# Mutating a minibinder against a helix-turn-helix protein

The target is a DNA-binding helix-turn-helix protein from Lactobacillaceae, or possibly one domain of it.

Target sequence: MSESLGQYLRSLRNTKHMSMADVREQTNITNSRLSKLENNQITDPSISVICKLSKCYGVDVVNVLNEAGMDIDKSTPFNHTSFLNKEEIDSLQRIIDLLTKERWNNEV

Its binding site spans several helices and their connecting loops, mixing hydrophobic side chains with charged ones. The binder is a 67-residue protein with three helices.

Starting binder: SFLDGVMEAFDEVKDSAARHGLTDLAREMQEFLDLVRARVRAGTTPSERRGFAKIFIYLINETLKLL

This is the structural model for those sequences.
């Protein structure tokens, strides 16, 4: 993980004017765990923790992962789906259709 | 592994979607997760694992926007 991830997470918390206790209340991440993350003392933070913090601070998960050095494209991932079989593609398409429908309902 | 952690996060987001009343979405998320878990148990290349991780991260991010 990049040294900048902890600084980025601390900056996000400060921008939202949140205490570590405020973050704990929303995420169940302990003050100790969050302090270690912000001080770059956790070298491999779980994706679950990253997702919870991203929702808490209102930022895209991809932004946080990229600050951690993962170089993840924000576009749809479907440029390289030849490895999927038909059943997997069909299942994925049903999720995408539902996400599109739900986003439309929320935005209208 | 990274993919295993991503799939666990996806499962948690699926459960949250169900709690927010998005039950059709949660059901389809479970079906996809089950398919990929079966594939991972059967064996995957590093390239396939990276591809699956990207798909799950995309779906996590899109689903969280609804919650």
């Amino acid at each position: 993980m990049s040294e900048s991830l902890g600084q980025y997470l601390r900056s996000l918390r400060n921008t939202k004017h949140m205490s570590m206790a405020d973050v704990r209340e929303q995420t169940n991440i302990t003050n100790s765990r969050l302090s270690k993350l912000e001080n770059n003392q956790i070298t491999d933070p779980s994706i679950s923790v990253i997702c919870k913090l991203s929702k808490c601070y209102g930022v895209d998960v991809v932004n946080v992962l990229n600050e951690a050095g993962m170089d993840i494209d924000k576009s749809t991932p479907f440029n390289h789906t030849s490895f999927l079989n038909k059943e997997e593609i069909d299942s994925l398409q049903r999720i995408i259709d539902l996400l599109t429908k739900e986003r439309w309902n929320n935005e209208v | 592994s990274f993919l295993d952690g991503v799939m666990e996060a996806f499962d948690e987001v699926k459960d949250s979607a169900a709690r927010h009343g998005l039950t059709d979405l949660a059901r389809e998320m479970q079906e996809f997760l089950d398919l990929v878990r079966a594939r991972v148990r059967a064996g995957t290349t590093p390239s396939e694992r990276r591809g699956f991780a990207k798909i799950f991260i995309y779906l996590i991010n899109e689903t969280l926007k609804l919650l």

All structures and outcomes here are computed predictions, untested by experiment. Each mutant is built from and compared with the baseline, the best design so far. Residues belong to the binder unless identified as the target's.

## 1. F32->I

Is predicted binding up, down or flat after F32->I? Up, and this becomes the baseline. In helix 2, isoleucine keeps the phenylalanine's contacts with target E88, S91, L92 and I95. Nearby E28 now reaches target I95, while L59 leaves target L92. The smaller, branched side chain may let the helix settle better.

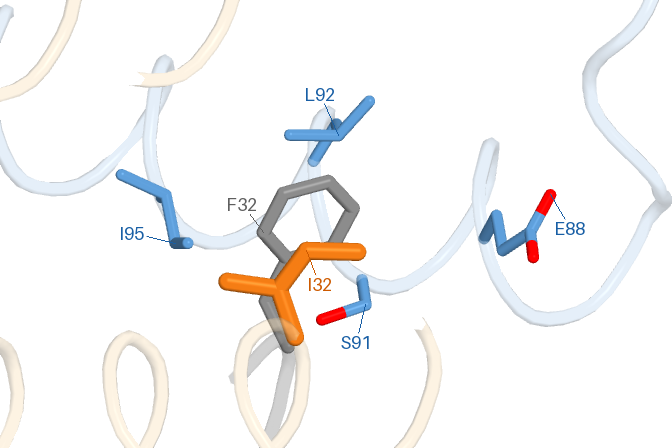
F32->I, with the old side chain in gray, the new one in orange and target E88, S91, L92 and I95 in blue. The close-ups each come from a single predicted structure, whose polar contacts are dashed; only those that persist from model to model count as bonds in the text.

## 2. A9->D/L22->F

Would A9->D/L22->F strengthen the binder's grip? No, the predicted grip weakens, and the baseline stays. In helix 1, D9 hydrogen-bonds to the backbone of target I47, but E12 loses its bond to target S48. Loop residue 22 meets target E102 either way. A charge beside a hydrophobic side chain may be costly, though neither mutation is tested alone.

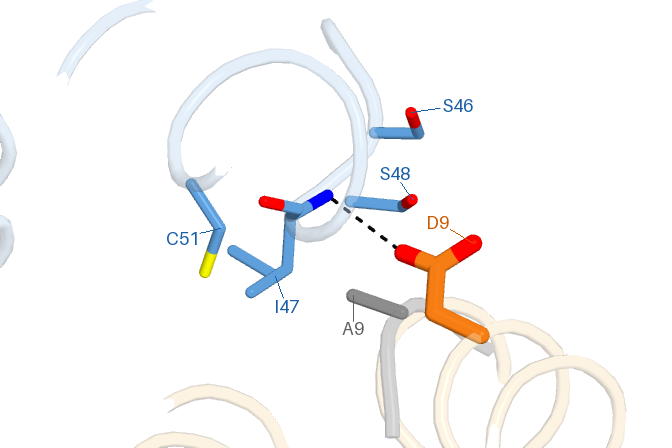
A9->D beside target S46, I47, S48 and C51.

## 3. L35->F/L66->I

Does L35->F/L66->I retain, exceed or fall short of the baseline's binding? It retains it in the prediction, and is not kept. In helix 2, F35 still lies against target E87 but trades target E88 for S91. In helix 3, I66 adds target L99, which E62 loses. These hydrophobic swaps seem only to redistribute contacts.

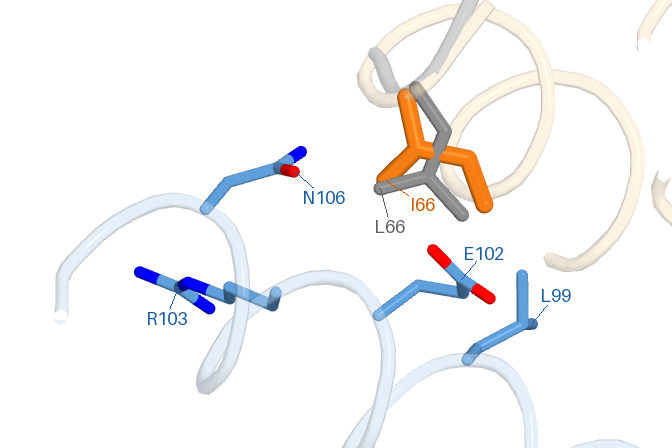
L66->I near target L99, E102, R103 and N106.

## 4. L35->A/F52->M

Does L35->A/F52->M damage the interface? Yes, binding is predicted to suffer, and the pair is dropped. L35 rests against target E87 and E88, whereas alanine only grazes the latter. In helix 3, F52 covers target F83, L84 and E88, and methionine keeps just the first. Lost packing at either position could be responsible.

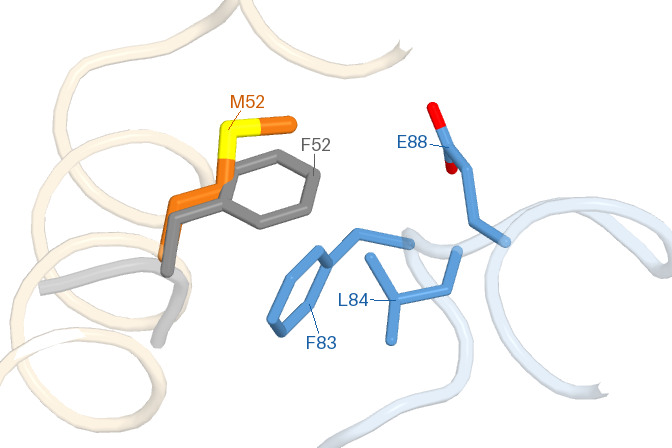
F52->M beside target F83, L84 and E88.

## 5. E28->R/F52->N

Which way does binding move after E28->R/F52->N? Far down in the prediction, so the baseline stands. The mutant cannot be placed reliably on the target, leaving its contacts unknown. Plausibly, arginine turns E28's salt bridge with target R94 into repulsion, while asparagine removes an aromatic ring from target F83 and L84.

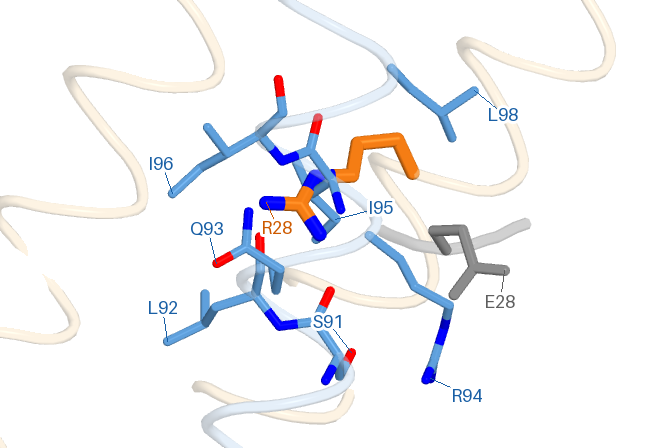
E28->R, overlaid on the baseline's pose, near target R94, I95 and L98.

## 6. A9->T/K54->F

Would A9->T/K54->F tighten the hold on the target? No, the modelled hold weakens, and neither mutation is kept. Threonine touches target I47 as alanine does. In helix 3, F54 gives up lysine's salt bridge to target D73 and contact with target P77. It leans on target I72 instead, possibly displacing F2, which loses that contact.

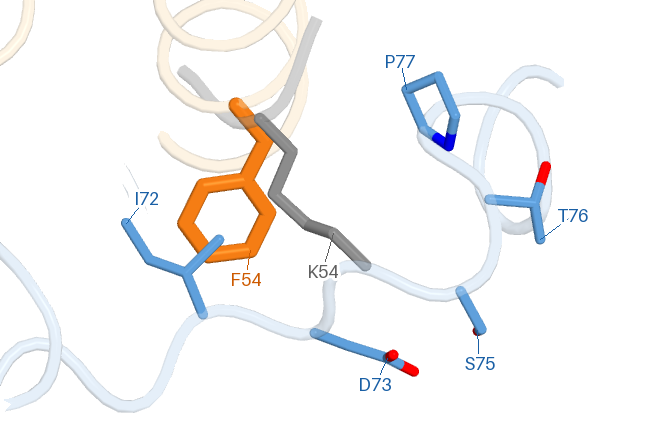
K54->F beside target I72, D73 and P77.

## 7. K65->N

Does K65->N match, beat or trail the baseline? It matches it in predicted binding and is not adopted. Asparagine removes a positive charge near target R103 and only brushes target D60. Any repulsion at this end of helix 3 appears to cost little.

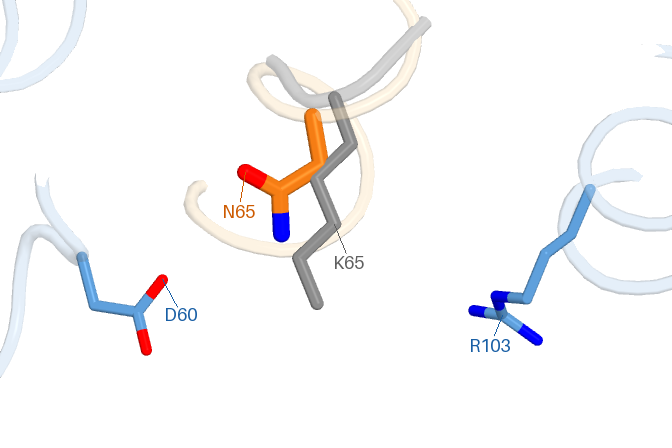
K65->N with target D60 and R103.

## 8. K54->E

Does K54->E harm the interface? No, binding is predicted to benefit, and this becomes the baseline. The salt bridge to target D73 disappears, and glutamate only skims that residue and target P77. However, R50, a turn away, gains hydrogen bonds to the backbone of target M70 and D71. The benefit may therefore come indirectly, through a better-placed arginine.

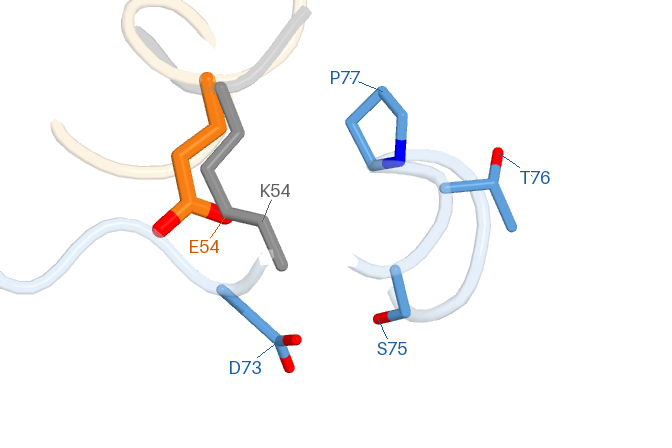
K54->E beside target D73, S75, T76 and P77.

## 9. I32->F

Does binding rise, fall or stay level after I32->F? It falls in the prediction, so I32 stays. Phenylalanine meets the same neighbours and adds a backbone hydrogen bond to target S91, but E28 loses target I95 while L59 regains target L92. This mirrors mutant 1, suggesting that the shape of residue 32 affects the packing around it.

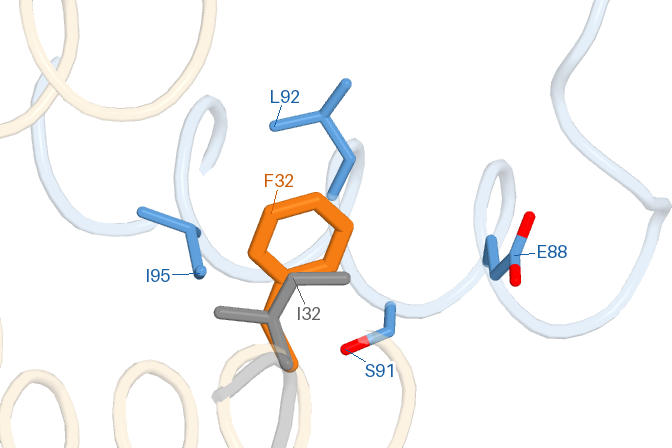
I32->F among target E88, S91, L92 and I95.

## 10. V6->W/I32->Y

Would V6->W/I32->Y give a firmer grip? No, the predicted grip is far weaker, and both are discarded. In helix 1, W6 reaches beyond target I47 to target C51, V61 and L65, but F2 and A9 both lose target I47. Y32 loses isoleucine's contact with target E88. Either large ring may crowd the interface.

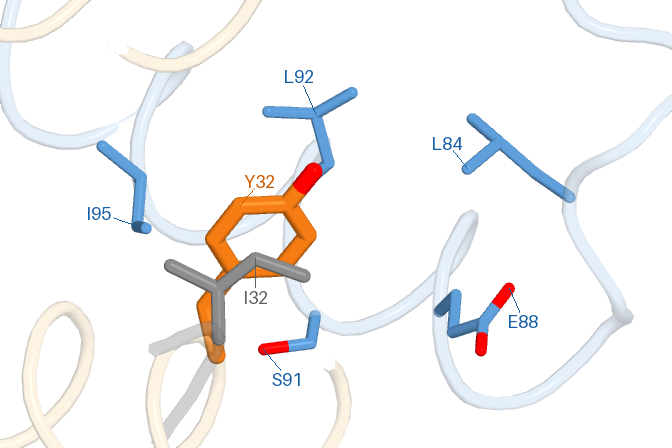
I32->Y among target L84, E88, S91, L92 and I95.

## 11. E48->Q

Does E48->Q retain the baseline's binding, exceed it or fall short? It is expected to retain it, and the baseline is unchanged. Both side chains lie against target F83 from helix 3, so this contact probably depends more on their similar shape than on charge.

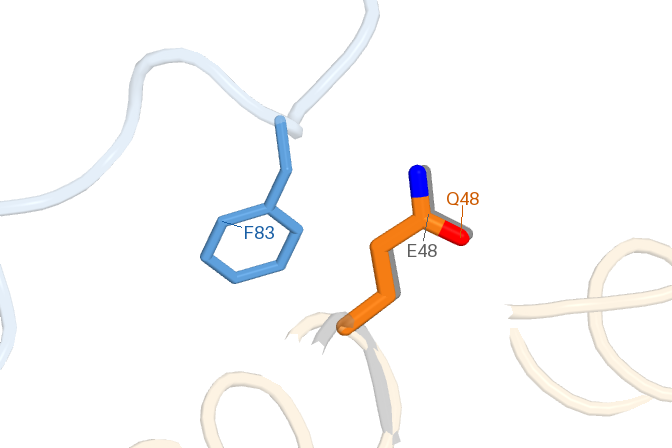
E48->Q beside target F83.

## 12. N61->S/L66->N

Does N61->S/L66->N hurt the interface? No, computed binding improves, and both join the baseline. Serine keeps the hydrogen bond to target D60 but gives up asparagine's contacts with target V61. N66 sits loosely where leucine rests on target E102, and E31 gains a salt bridge to target R94. A polar helix end may suit these charged surroundings, but neither mutation can be credited alone.

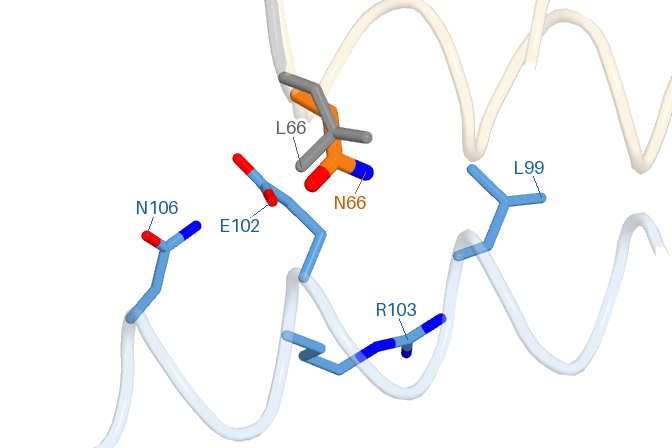
L66->N near target L99, E102, R103 and N106.

## 13. I32->F/L59->E

Is binding up, down or flat after I32->F/L59->E? Flat in the prediction, and the pair is not kept. F32 again adds a backbone hydrogen bond to target S91 as E28 loses target I95. In helix 3, E59 keeps leucine's contact with target I95 and adds target L92. The contacts do not explain why a charge is tolerated here.

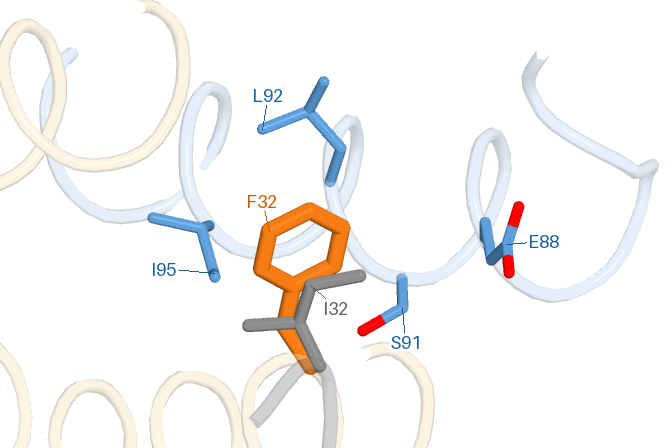
I32->F with target E88, S91, L92 and I95.

## 14. L25->M/E54->V

Would L25->M/E54->V strengthen the grip? No, predicted binding stays roughly where it is, as does the baseline. In helix 2, methionine adds target I95 to leucine's contacts with target L98 and L99. Valine sits closer against target P77 than glutamate does. The extra hydrophobic contact brings no evident net gain.

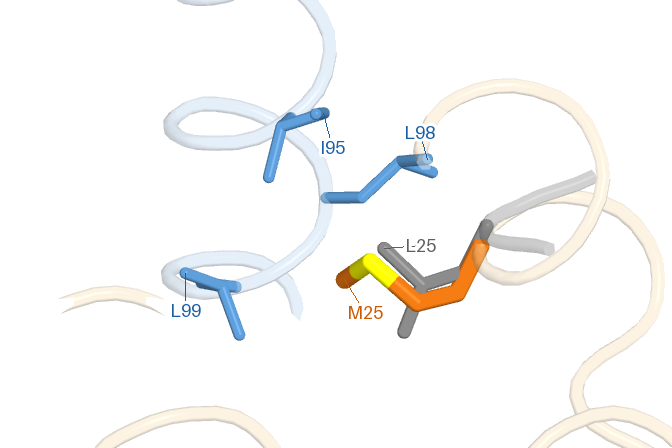
L25->M beside target I95, L98 and L99.

## 15. R39->M

Does R39->M equal, exceed or fall short of the baseline? Its predicted binding falls far short, so R39 stays. From helix 2, arginine forms a salt bridge with target E88 and a hydrogen bond to the backbone of target F83. Methionine can make neither and hardly reaches them, which points to R39 as a polar anchor.

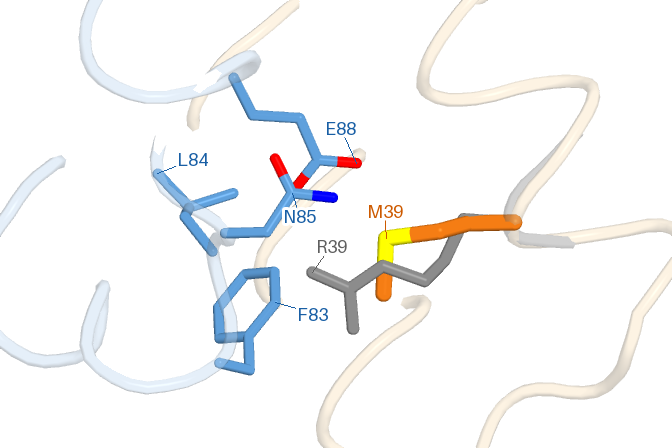
R39->M near target F83, L84, N85 and E88.

## 16. L59->E

Does L59->E alone damage the interface? Yes, modelled binding suffers badly, and L59 stays. Glutamate leaves target I95 for target I96 and a salt bridge with target R103, while L25 loses target L98. The charge may disturb the hydrophobic packing. Since mutant 13 tolerates it alongside F32, its cost seems to depend on residue 32.

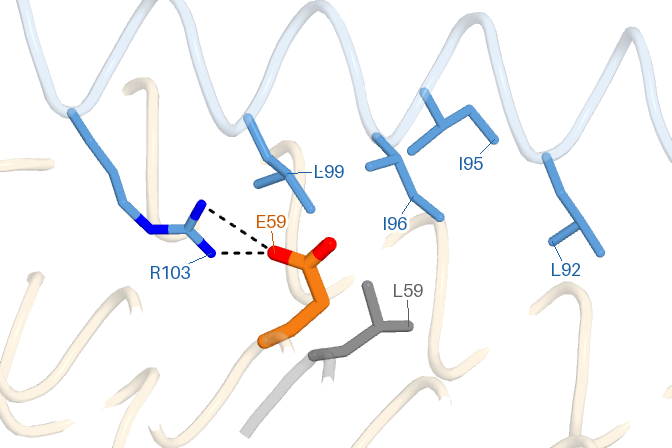
L59->E among target L92, I95, I96, L99 and R103.

## 17. E54->Q/N66->L

Where does binding go after E54->Q/N66->L? Down in the prediction, and the pair is dropped. Glutamine, like glutamate, makes only glancing contact, and L66 returns to target E102. R50 loses its bonds to the target backbone, and E31 its salt bridge to target R94. These interactions appear in mutants 8 and 12, and either loss could matter.

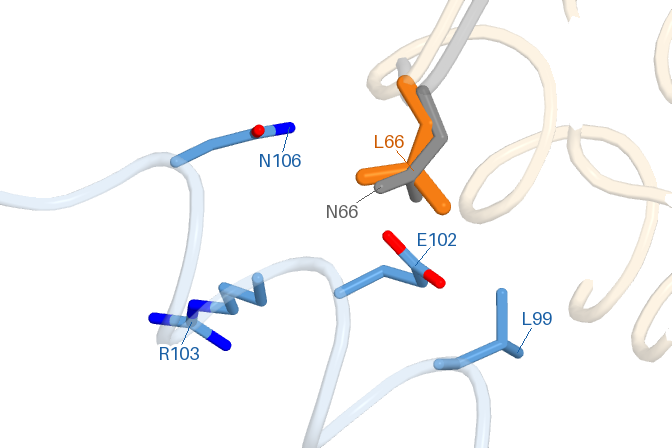
N66->L near target L99, E102, R103 and N106.

## 18. R50->L

Would R50->L improve the hold on the target? No, the predicted hold weakens, and R50 stays. Leucine cannot replace arginine's hydrogen bonds to the backbone of target M70 and D71, and it finds no lasting contact of its own. This supports the idea that those bonds contribute.

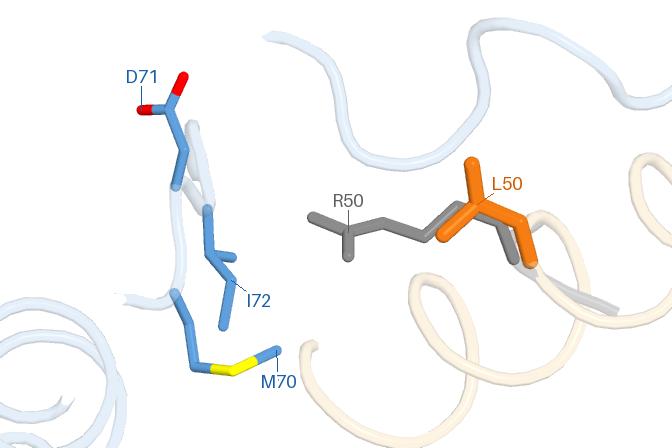
R50->L beside target M70, D71 and I72.

## The final design

The best design is mutant 12, carrying F32->I/K54->E/N61->S/L66->N. It is predicted to bind far better than the starting binder, with a confidently modelled interface.

Final binder: SFLDGVMEAFDEVKDSAARHGLTDLAREMQEILDLVRARVRAGTTPSERRGFAEIFIYLISETLKNL

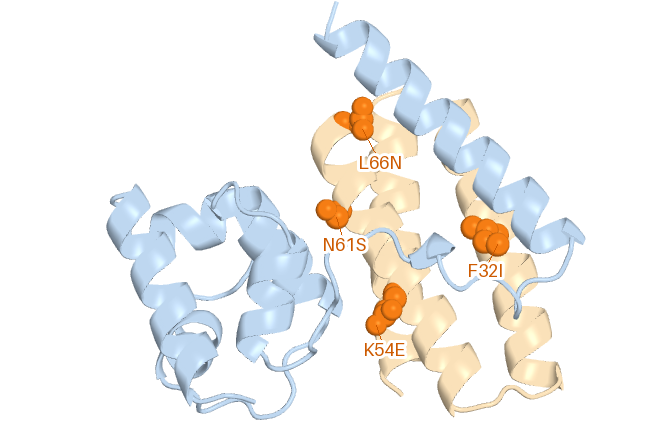
The final complex, with the target in pale blue, the binder in pale orange and side chains that differ from the start as orange spheres.

## What does this target want from a binder?

The predictions favor hydrophobic side chains of fitting size. L25, I32 and L59 cover the target helix bearing L92, I95, L98 and L99, with isoleucine preferred over phenylalanine at 32 when L59 is present. Aromatic F52 meets target F83 and L84, L35 lies along target E87 and E88, and small V6 and A9 sit against target I47, although these binder positions are only changed in paired mutations.

Around that core, the predictions favor arginines at 39 and 50, both bonding to the backbone of target loops. Glutamate is preferred over lysine at 54, apparently helping R50. Acidic E28 and E31 face target R94, and polar S61 and N66 are favored as a pair. Positions 48 and 65 tolerate losing their charge.

The changes to avoid, by these predictions, are removing either arginine and putting glutamate at 59 alongside I32. Large rings at 6 and 32 together also fare badly, as does a positive charge at 28 combined with a small polar residue at 52. A side chain's own new contacts are best weighed against what its neighbours gain or lose.